# Designing a nanobody against an FMN reductase

The target is FMN reductase from Sorangium cellulosum: MSGIAIITGSVSARSKTAALAARIAARLGREGFRVTTVNVRDLPAEDVLFGRVDSPAVADAARIVAEASGVVIATPIYKASYTGALKAFLDLLPQFGLAGKAVLPLATGGTLAHVLAIDYGLRPVLQSLGARHVLPGLFLLDKALRLGEDGALEIDDELGSKLEEVVRPFIDSVLREGLPLPARDVAA

The starting nanobody, numbered sequentially rather than by an antibody scheme: QVQLVESGGGSVQAGGSLRLSCAASGRTSGIMLMAWFRQAPGKERENVAVILQLSGRTYYAESVKGRFTISRDNAKNTVYLQMNSLKPEDTAVYYCAARDPSGPPGGRGEYYDYWGQGTQVTVSS

Co-folded model of the target and the binder:
Amino acid sequence: MSGIAIITGSVSARSKTAALAARIAARLGREGFRVTTVNVRDLPAEDVLFGRVDSPAVADAARIVAEASGVVIATPIYKASYTGALKAFLDLLPQFGLAGKAVLPLATGGTLAHVLAIDYGLRPVLQSLGARHVLPGLFLLDKALRLGEDGALEIDDELGSKLEEVVRPFIDSVLREGLPLPARDVAA
Amino acid sequence: QVQLVESGGGSVQAGGSLRLSCAASGRTSGIMLMAWFRQAPGKERENVAVILQLSGRTYYAESVKGRFTISRDNAKNTVYLQMNSLKPEDTAVYYCAARDPSGPPGGRGEYYDYWGQGTQVTVSS
């Protein structure tokens, strides 16, 4: 089955964004995808910050992304934007490092004032990296994300429905790999 | 509505072959892809192979890659699973499934919209 990479941009060890990414990983695994998560905070900070692309940890993370047919990007919104840690890692990908891939952006934040952070901040970067299809994505308020005592994200019916609305088209796009969306689907 | 009917299951000795068929009928024009799944007793259902209806592109689980082949006959609206070099671990109920993105979202956490009733495959030592 096609490989999917999940890139998390959280810098916090106990992150609602990381818990969201874990639930997305489980959901995609149920469909038979091989899912590998790259938590940018787990990479050696000096290697990422100083652009050491030959670092074994950085090279392995880049290889995971390079081999994936689909990429999920999950990031909190800090200062109206995705995290600096996420950007530092994305800067280390090769030119056109997302070529041929479907990309699903997910953002979490404290205020609806940042609902456009995906479209105005992150999407231009993903397009510059050559992504074949950057899906609309989803912005979720932190207060809609509740963690259980085990640190797992609690999913009520409303959140589950929102997640399914973005996950199914992402799967469609991954499985079409390398093909443009049919004009019929766009016109509808 | 789409109806999926599997056939071709049965018993075979290890190393043998079987070919499963899945006939699709009804409103089939919106189907984007079809797939085979299997479920062994006490285990979760797992994807085995996928075929895209438009391009014919195929995907396989690692456990069956090189031994199983998914194919289609568009004139008959039928998808096949050729299973070679069968092992006892392949023993399961095999299900056909279809994805139709033109239908309303189900909201159920399921990606595939239609499922067949299954056909038993038993591989003996």

Every structure and binding effect described here is a prediction, and none comes from an experiment.

Design 1. The starting nanobody, our first reference, receives Leu52Ile in CDR2 plus Gly106Ser and Tyr112Phe in CDR3, and the set is computed to be strongly unfavorable. In the reference, Leu52 rests against the target's Leu175, while Gly106 and Tyr112 only graze its Arg168 and Glu31. The variant cannot be placed reliably on the target, so there are no new contacts to inspect. Swaps that look conservative can evidently add up to a large effect.

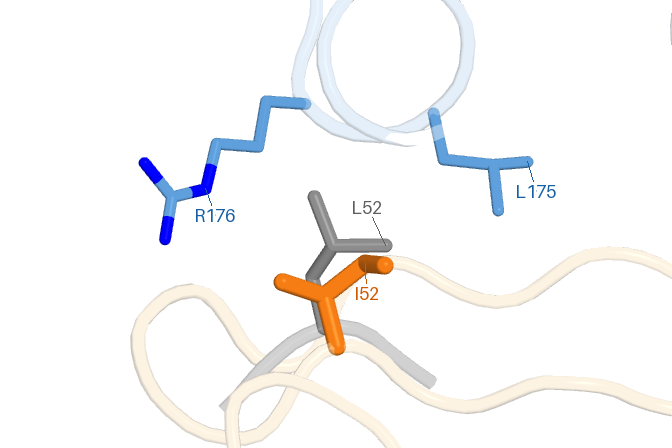
Leu52Ile beside the target's Leu175 and Arg176, with the old side chain in gray, the new one in orange and target residues in blue. Each close-up shows one of several predicted models, with close polar atoms joined by dashes; the discussion ignores those that don't recur across predictions.

Design 2. Gly106Gln and Tyr111Trp, both in CDR3, are also computed to be highly unfavorable. The binder's Tyr111 normally nestles among the target's Glu31, Arg168, Ile171, Asp172 and Leu175 and hydrogen-bonds to Asp172. No trustworthy binding mode emerges after the swaps. Tryptophan is bulkier and has no hydroxyl, so it may fit this site poorly, although a contribution from Gln106 cannot be excluded.

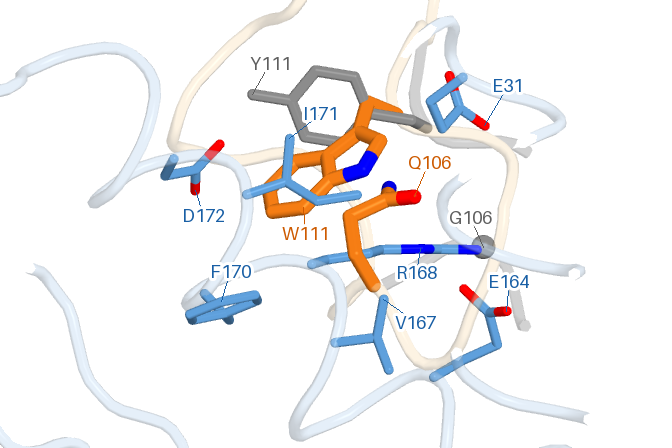
Tyr111Trp and Gly106Gln laid onto the earlier design's pose, with target residues including Glu31, Arg168, Ile171 and Asp172.

Design 3. Pairing Leu52Phe in CDR2 with Arg108Ser in CDR3 is computed to be very unfavorable. The binder's Arg108 has no consistent partner in the reference, whereas Leu52 leans on the target's Leu175. A rigid ring might crowd that spot, but the variant's position on the target is too uncertain to check.

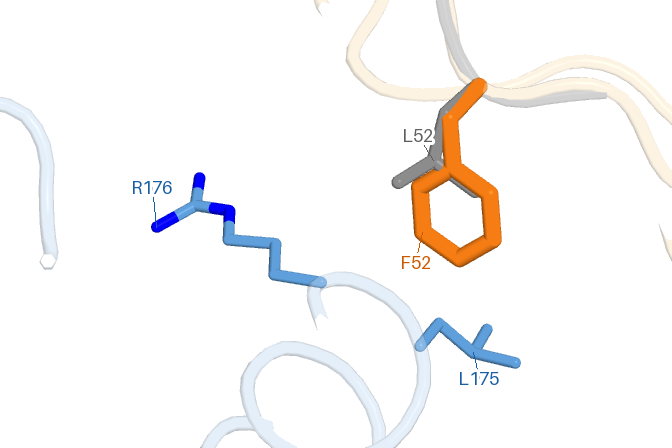
Leu52Phe laid onto the earlier design's pose, next to the target's Leu175 and Arg176.

Design 4. With Met32Ile in CDR1 and Pro105Met in CDR3, the change is computed to be sharply unfavorable. The reference lays Met32 along the target's Asp172 and Arg176, and Pro105 just brushes Arg168. The variant has no dependable placement. Branched isoleucine may follow this surface less well than flexible methionine, or the loop may have changed shape on losing proline.

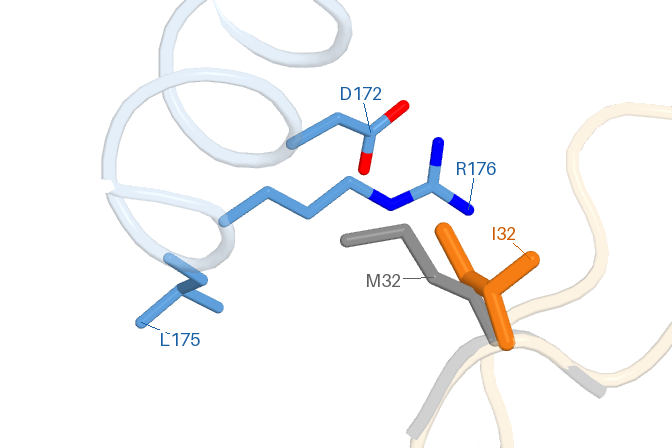
Met32Ile with the target's Asp172, Leu175 and Arg176.

Design 5. Tyr59His in CDR2 and Pro105Ser in CDR3 are together computed to be favorable. His59 gives up the tyrosine's contact with the target's Met1, but still lies against Leu175 and hydrogen-bonds to its backbone. Ser105 turns proline's glancing contact with the target's Arg168 into a hydrogen bond, and the binder's Arg99 now also rests against that arginine. Keeping one polar anchor while adding another plausibly explains the gain. Both swaps carry forward into the new reference.

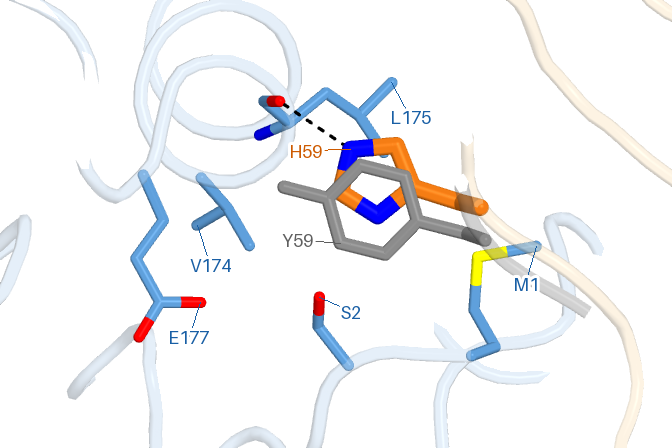
Tyr59His among the target's Met1, Ser2, Val174, Leu175 and Glu177.

Design 6. The combination of Leu52Val and Arg108Tyr is computed to be unfavorable. Leu52 sits against the target's Leu175 and Arg176, while the shorter valine only skims Leu175 and Leu179. Tyr108 trades arginine's faint contact with Arg168 for a seat on the target's Gly160, Ser161 and Glu164. Elsewhere, His59 picks up the target's Met1, but the backbone of the binder's Gly109 loses its hydrogen bond to Arg27. The losses seem to outweigh the gains here, and the reference stays.

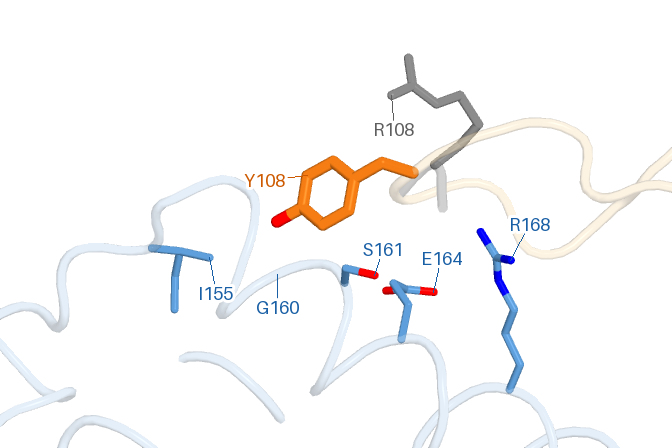
Arg108Tyr near the target's Ile155, Gly160, Ser161, Glu164 and Arg168.

Design 7. Next come Arg57Tyr in CDR2 and Gly107Tyr in CDR3, a pair computed to be strongly unfavorable. In the reference, Arg57 touches the target's Leu179, and Gly107 passes lightly by its Ser161 and Arg168. The variant finds no convincing position. A large ring in place of glycine could restrict the loop or collide with the target, though the lost arginine may matter too.

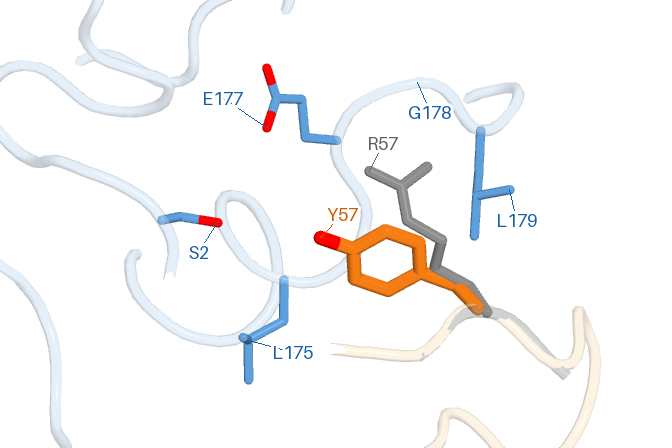
Arg57Tyr laid onto the earlier design's pose, with the target's Leu175, Glu177, Gly178 and Leu179.

Design 8. Leu33Met in CDR1, joined by Leu52Val and Gln53Ile in CDR2, is computed to be favorable. Where Leu33 reaches only the target's Leu175, the longer methionine spans Asp172, Leu175 and Arg176. Val52 has only light contact with Leu175 and Arg176, so Met33 may be covering surface that the smaller residue leaves open. Position 53 has no lasting contact before or after, and the framework's Asn47 gains a hydrogen bond to the backbone of the target's Glu31. All three swaps enter the reference, with their separate contributions unresolved.

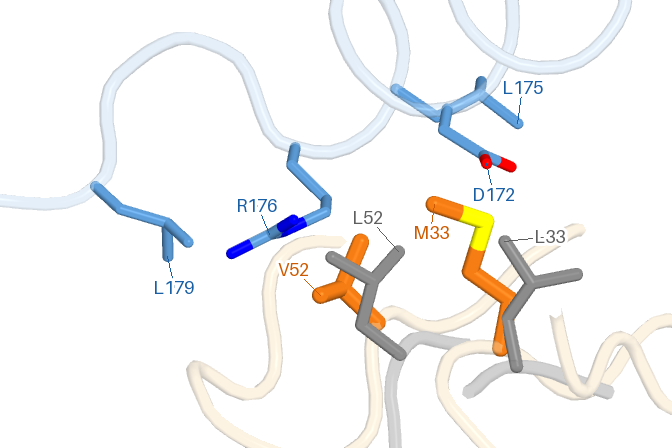
Leu33Met and Leu52Val facing the target's Asp172, Leu175, Arg176 and Leu179.

Design 9. Ser29Asp in CDR1 accompanies Arg108Tyr, and the result is computed to be markedly unfavorable. Position 29 makes no regular contact in either form. Tyr108 lies against the target's Arg27, Gly160 and Leu163 and hydrogen-bonds to the backbone of Arg23, while the backbone of the binder's Gly109 switches from Arg27 to Glu164. However, Met33 loses the target's Arg176, and Asn47 loses its bond to Glu31. Those losses suggest a shifted fit, but do not fully explain so large a drop.

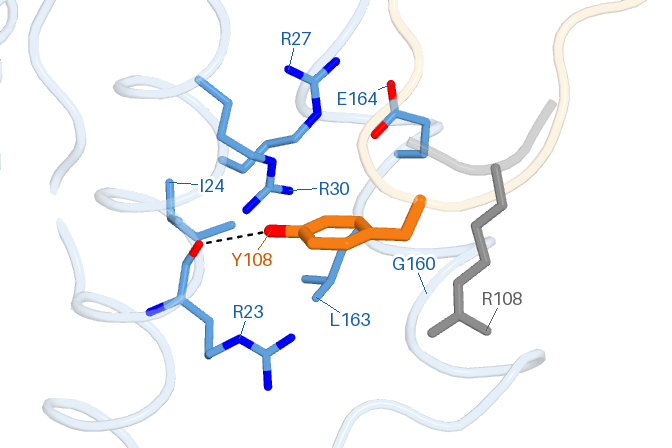
Arg108Tyr with target residues including Arg23, Arg27, Gly160 and Leu163.

Design 10. Combining the reversion His59Tyr with Arg108Tyr is computed to be very unfavorable. In the reference, His59 hydrogen-bonds to the target's Ser2 and to the backbone of Leu175, and Arg108 hardly reaches Arg168. The variant cannot be positioned with any certainty. Histidine may suit this polar niche better than the longer tyrosine, though the two swaps cannot be separated.

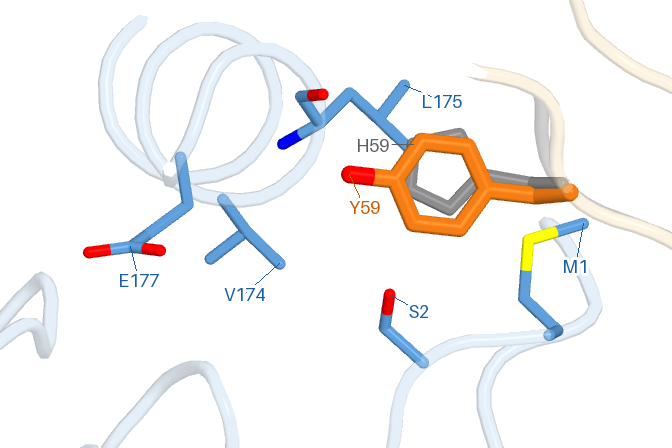
His59Tyr laid onto the earlier design's pose, near the target's Met1, Ser2 and Leu175.

Design 11. Three swaps, Arg57Asn, Glu110Arg and Tyr111Lys, are computed to be heavily unfavorable. By now the binder's Arg57 lies against the target's Glu177 and hydrogen-bonds to its backbone, Glu110 bonds through its own backbone to Arg168, and Tyr111 fills its site beside Ile171 and Leu175. No credible complex is predicted for the variant. It removes the aromatic ring and adds positive charge near the target's Arg168, either of which could hurt.

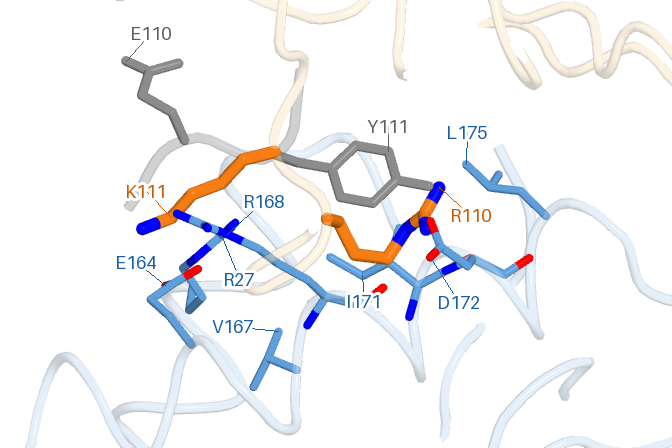
Tyr111Lys and Glu110Arg laid onto the earlier design's pose, with target residues including Arg168, Ile171, Asp172 and Leu175.

Design 12. Arg108Tyr and Asp113Asn, both in CDR3, are computed to be favorable. In place of arginine's slight contact with Arg168, Tyr108 settles among the target's Arg27, Ile155, Gly160, Leu163 and Glu164, a patch whose hydrophobic side chains suit a ring. The binder's Gly106 and Gly109 gain backbone hydrogen bonds to Arg168 and Glu164 respectively, while the bonds from Ser105 to Arg168 and Gly109 to Arg27 disappear. Position 113 stays out of steady contact, so any effect of neutralizing it is probably indirect. Given designs 6, 9 and 10, the value of Tyr108 appears to depend on its company. This becomes the reference.

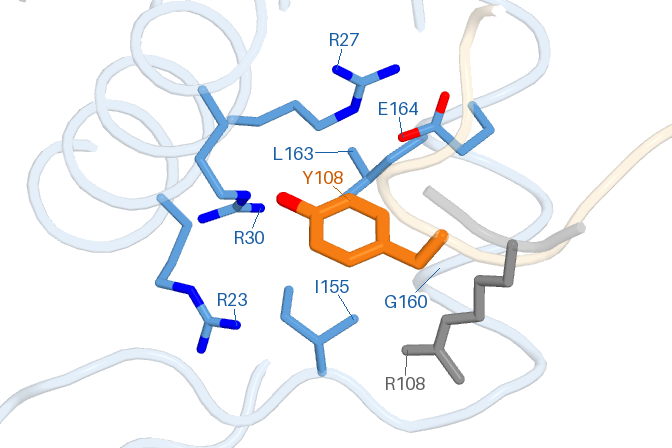
Arg108Tyr with target residues including Arg27, Ile155, Gly160, Leu163 and Glu164.

Design 13. Introducing Met32Glu and Gly106Gln is computed to be unfavorable. Glu32 forms a salt bridge with the target's Arg176 but gives up methionine's close fit against Asp172 and Arg176, and the binder's Val52 loses Arg176 too. Gln106 keeps the backbone bond to Arg168 that glycine makes. The salt bridge may not repay the lost packing, particularly with the target's negative Asp172 nearby.

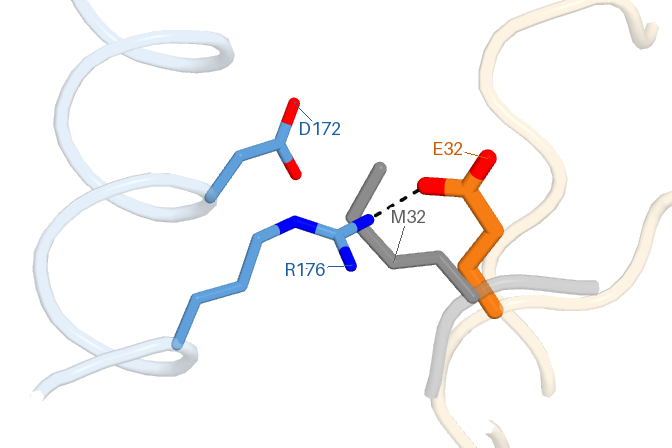
Met32Glu beside the target's Asp172 and Arg176.

Design 14. Restoring two starting residues with Val52Leu and His59Tyr is computed to be strongly unfavorable. In the reference, Val52 meets the target's Arg176, while His59 rests on Met1 and Leu175 and hydrogen-bonds to Ser2 and the Leu175 backbone. The variant's binding mode is unresolved. Both restored residues are larger, and although they fit the starting design, they may be crowded now that Met33 shares this surface.

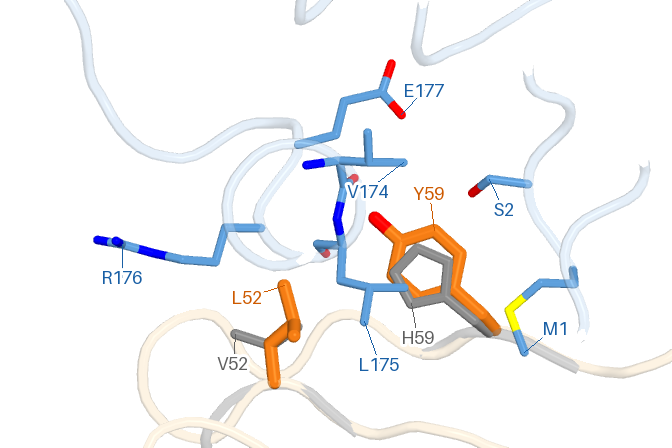
His59Tyr and Val52Leu laid onto the earlier design's pose, with target residues including Met1, Ser2, Leu175 and Arg176.

Design 15. For Met32Phe with Arg57Glu, the effect is computed to be highly unfavorable. The reference has Met32 against the target's Asp172 and Arg176, and Arg57 in a salt bridge with Glu177. No reliable arrangement is found for the variant. Reversing the charge at 57 would turn attraction into repulsion, and a stiff ring at 32 may fit less well than methionine.

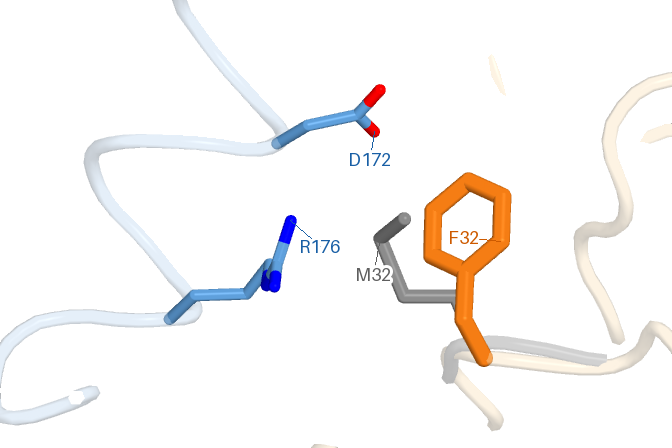
Met32Phe laid onto the earlier design's pose, beside the target's Asp172 and Arg176.

Design 12 is the best overall. It carries Leu33Met, Leu52Val, Gln53Ile, Tyr59His, Pro105Ser, Arg108Tyr and Asp113Asn, has a confidently modelled interface, and is computed to be far more favorable than the start.

Its sequence: QVQLVESGGGSVQAGGSLRLSCAASGRTSGIMMMAWFRQAPGKERENVAVIVILSGRTHYAESVKGRFTISRDNAKNTVYLQMNSLKPEDTAVYYCAARDPSGPSGGYGEYYNYWGQGTQVTVSS

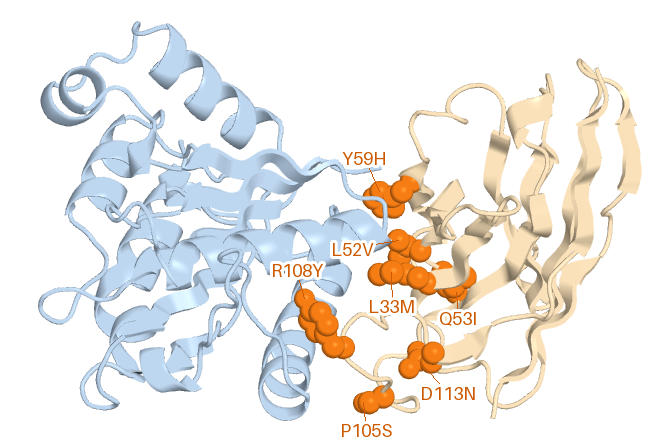
The whole final complex, with the target in pale blue, the binder in pale orange and side chains that differ from the start as orange spheres.

The predictions favor a binder that covers the target's helical surface from Arg168 to Arg176, with Tyr111 supplying both a ring and a hydrogen bond to Asp172, and flexible methionines at 32 and 33 lying alongside. They favor a compact valine at 52 when Met33 is present, histidine at 59 for the target's Ser2 and Leu175 backbone, and arginine at 57 opposite Glu177. The best model also keeps the salt bridge from the binder's Arg99 to Asp172, and framework contacts from Asn47 and Tyr60 to the target's Met1.

In CDR3, the favored design has glycines at 106, 107 and 109, whose backbones join that of Glu110 in bonding to the target's Arg168 or Glu164. Tyr108 reaches the Ile155 and Leu163 patch, but is favorable only in the design that also has Asn113. The predictions argue against replacing Met32, Arg57 or Tyr111, enlarging the glycines at 106 and 107, or returning to tyrosine at 59. Since every swap comes with others, these are preferences drawn from combinations.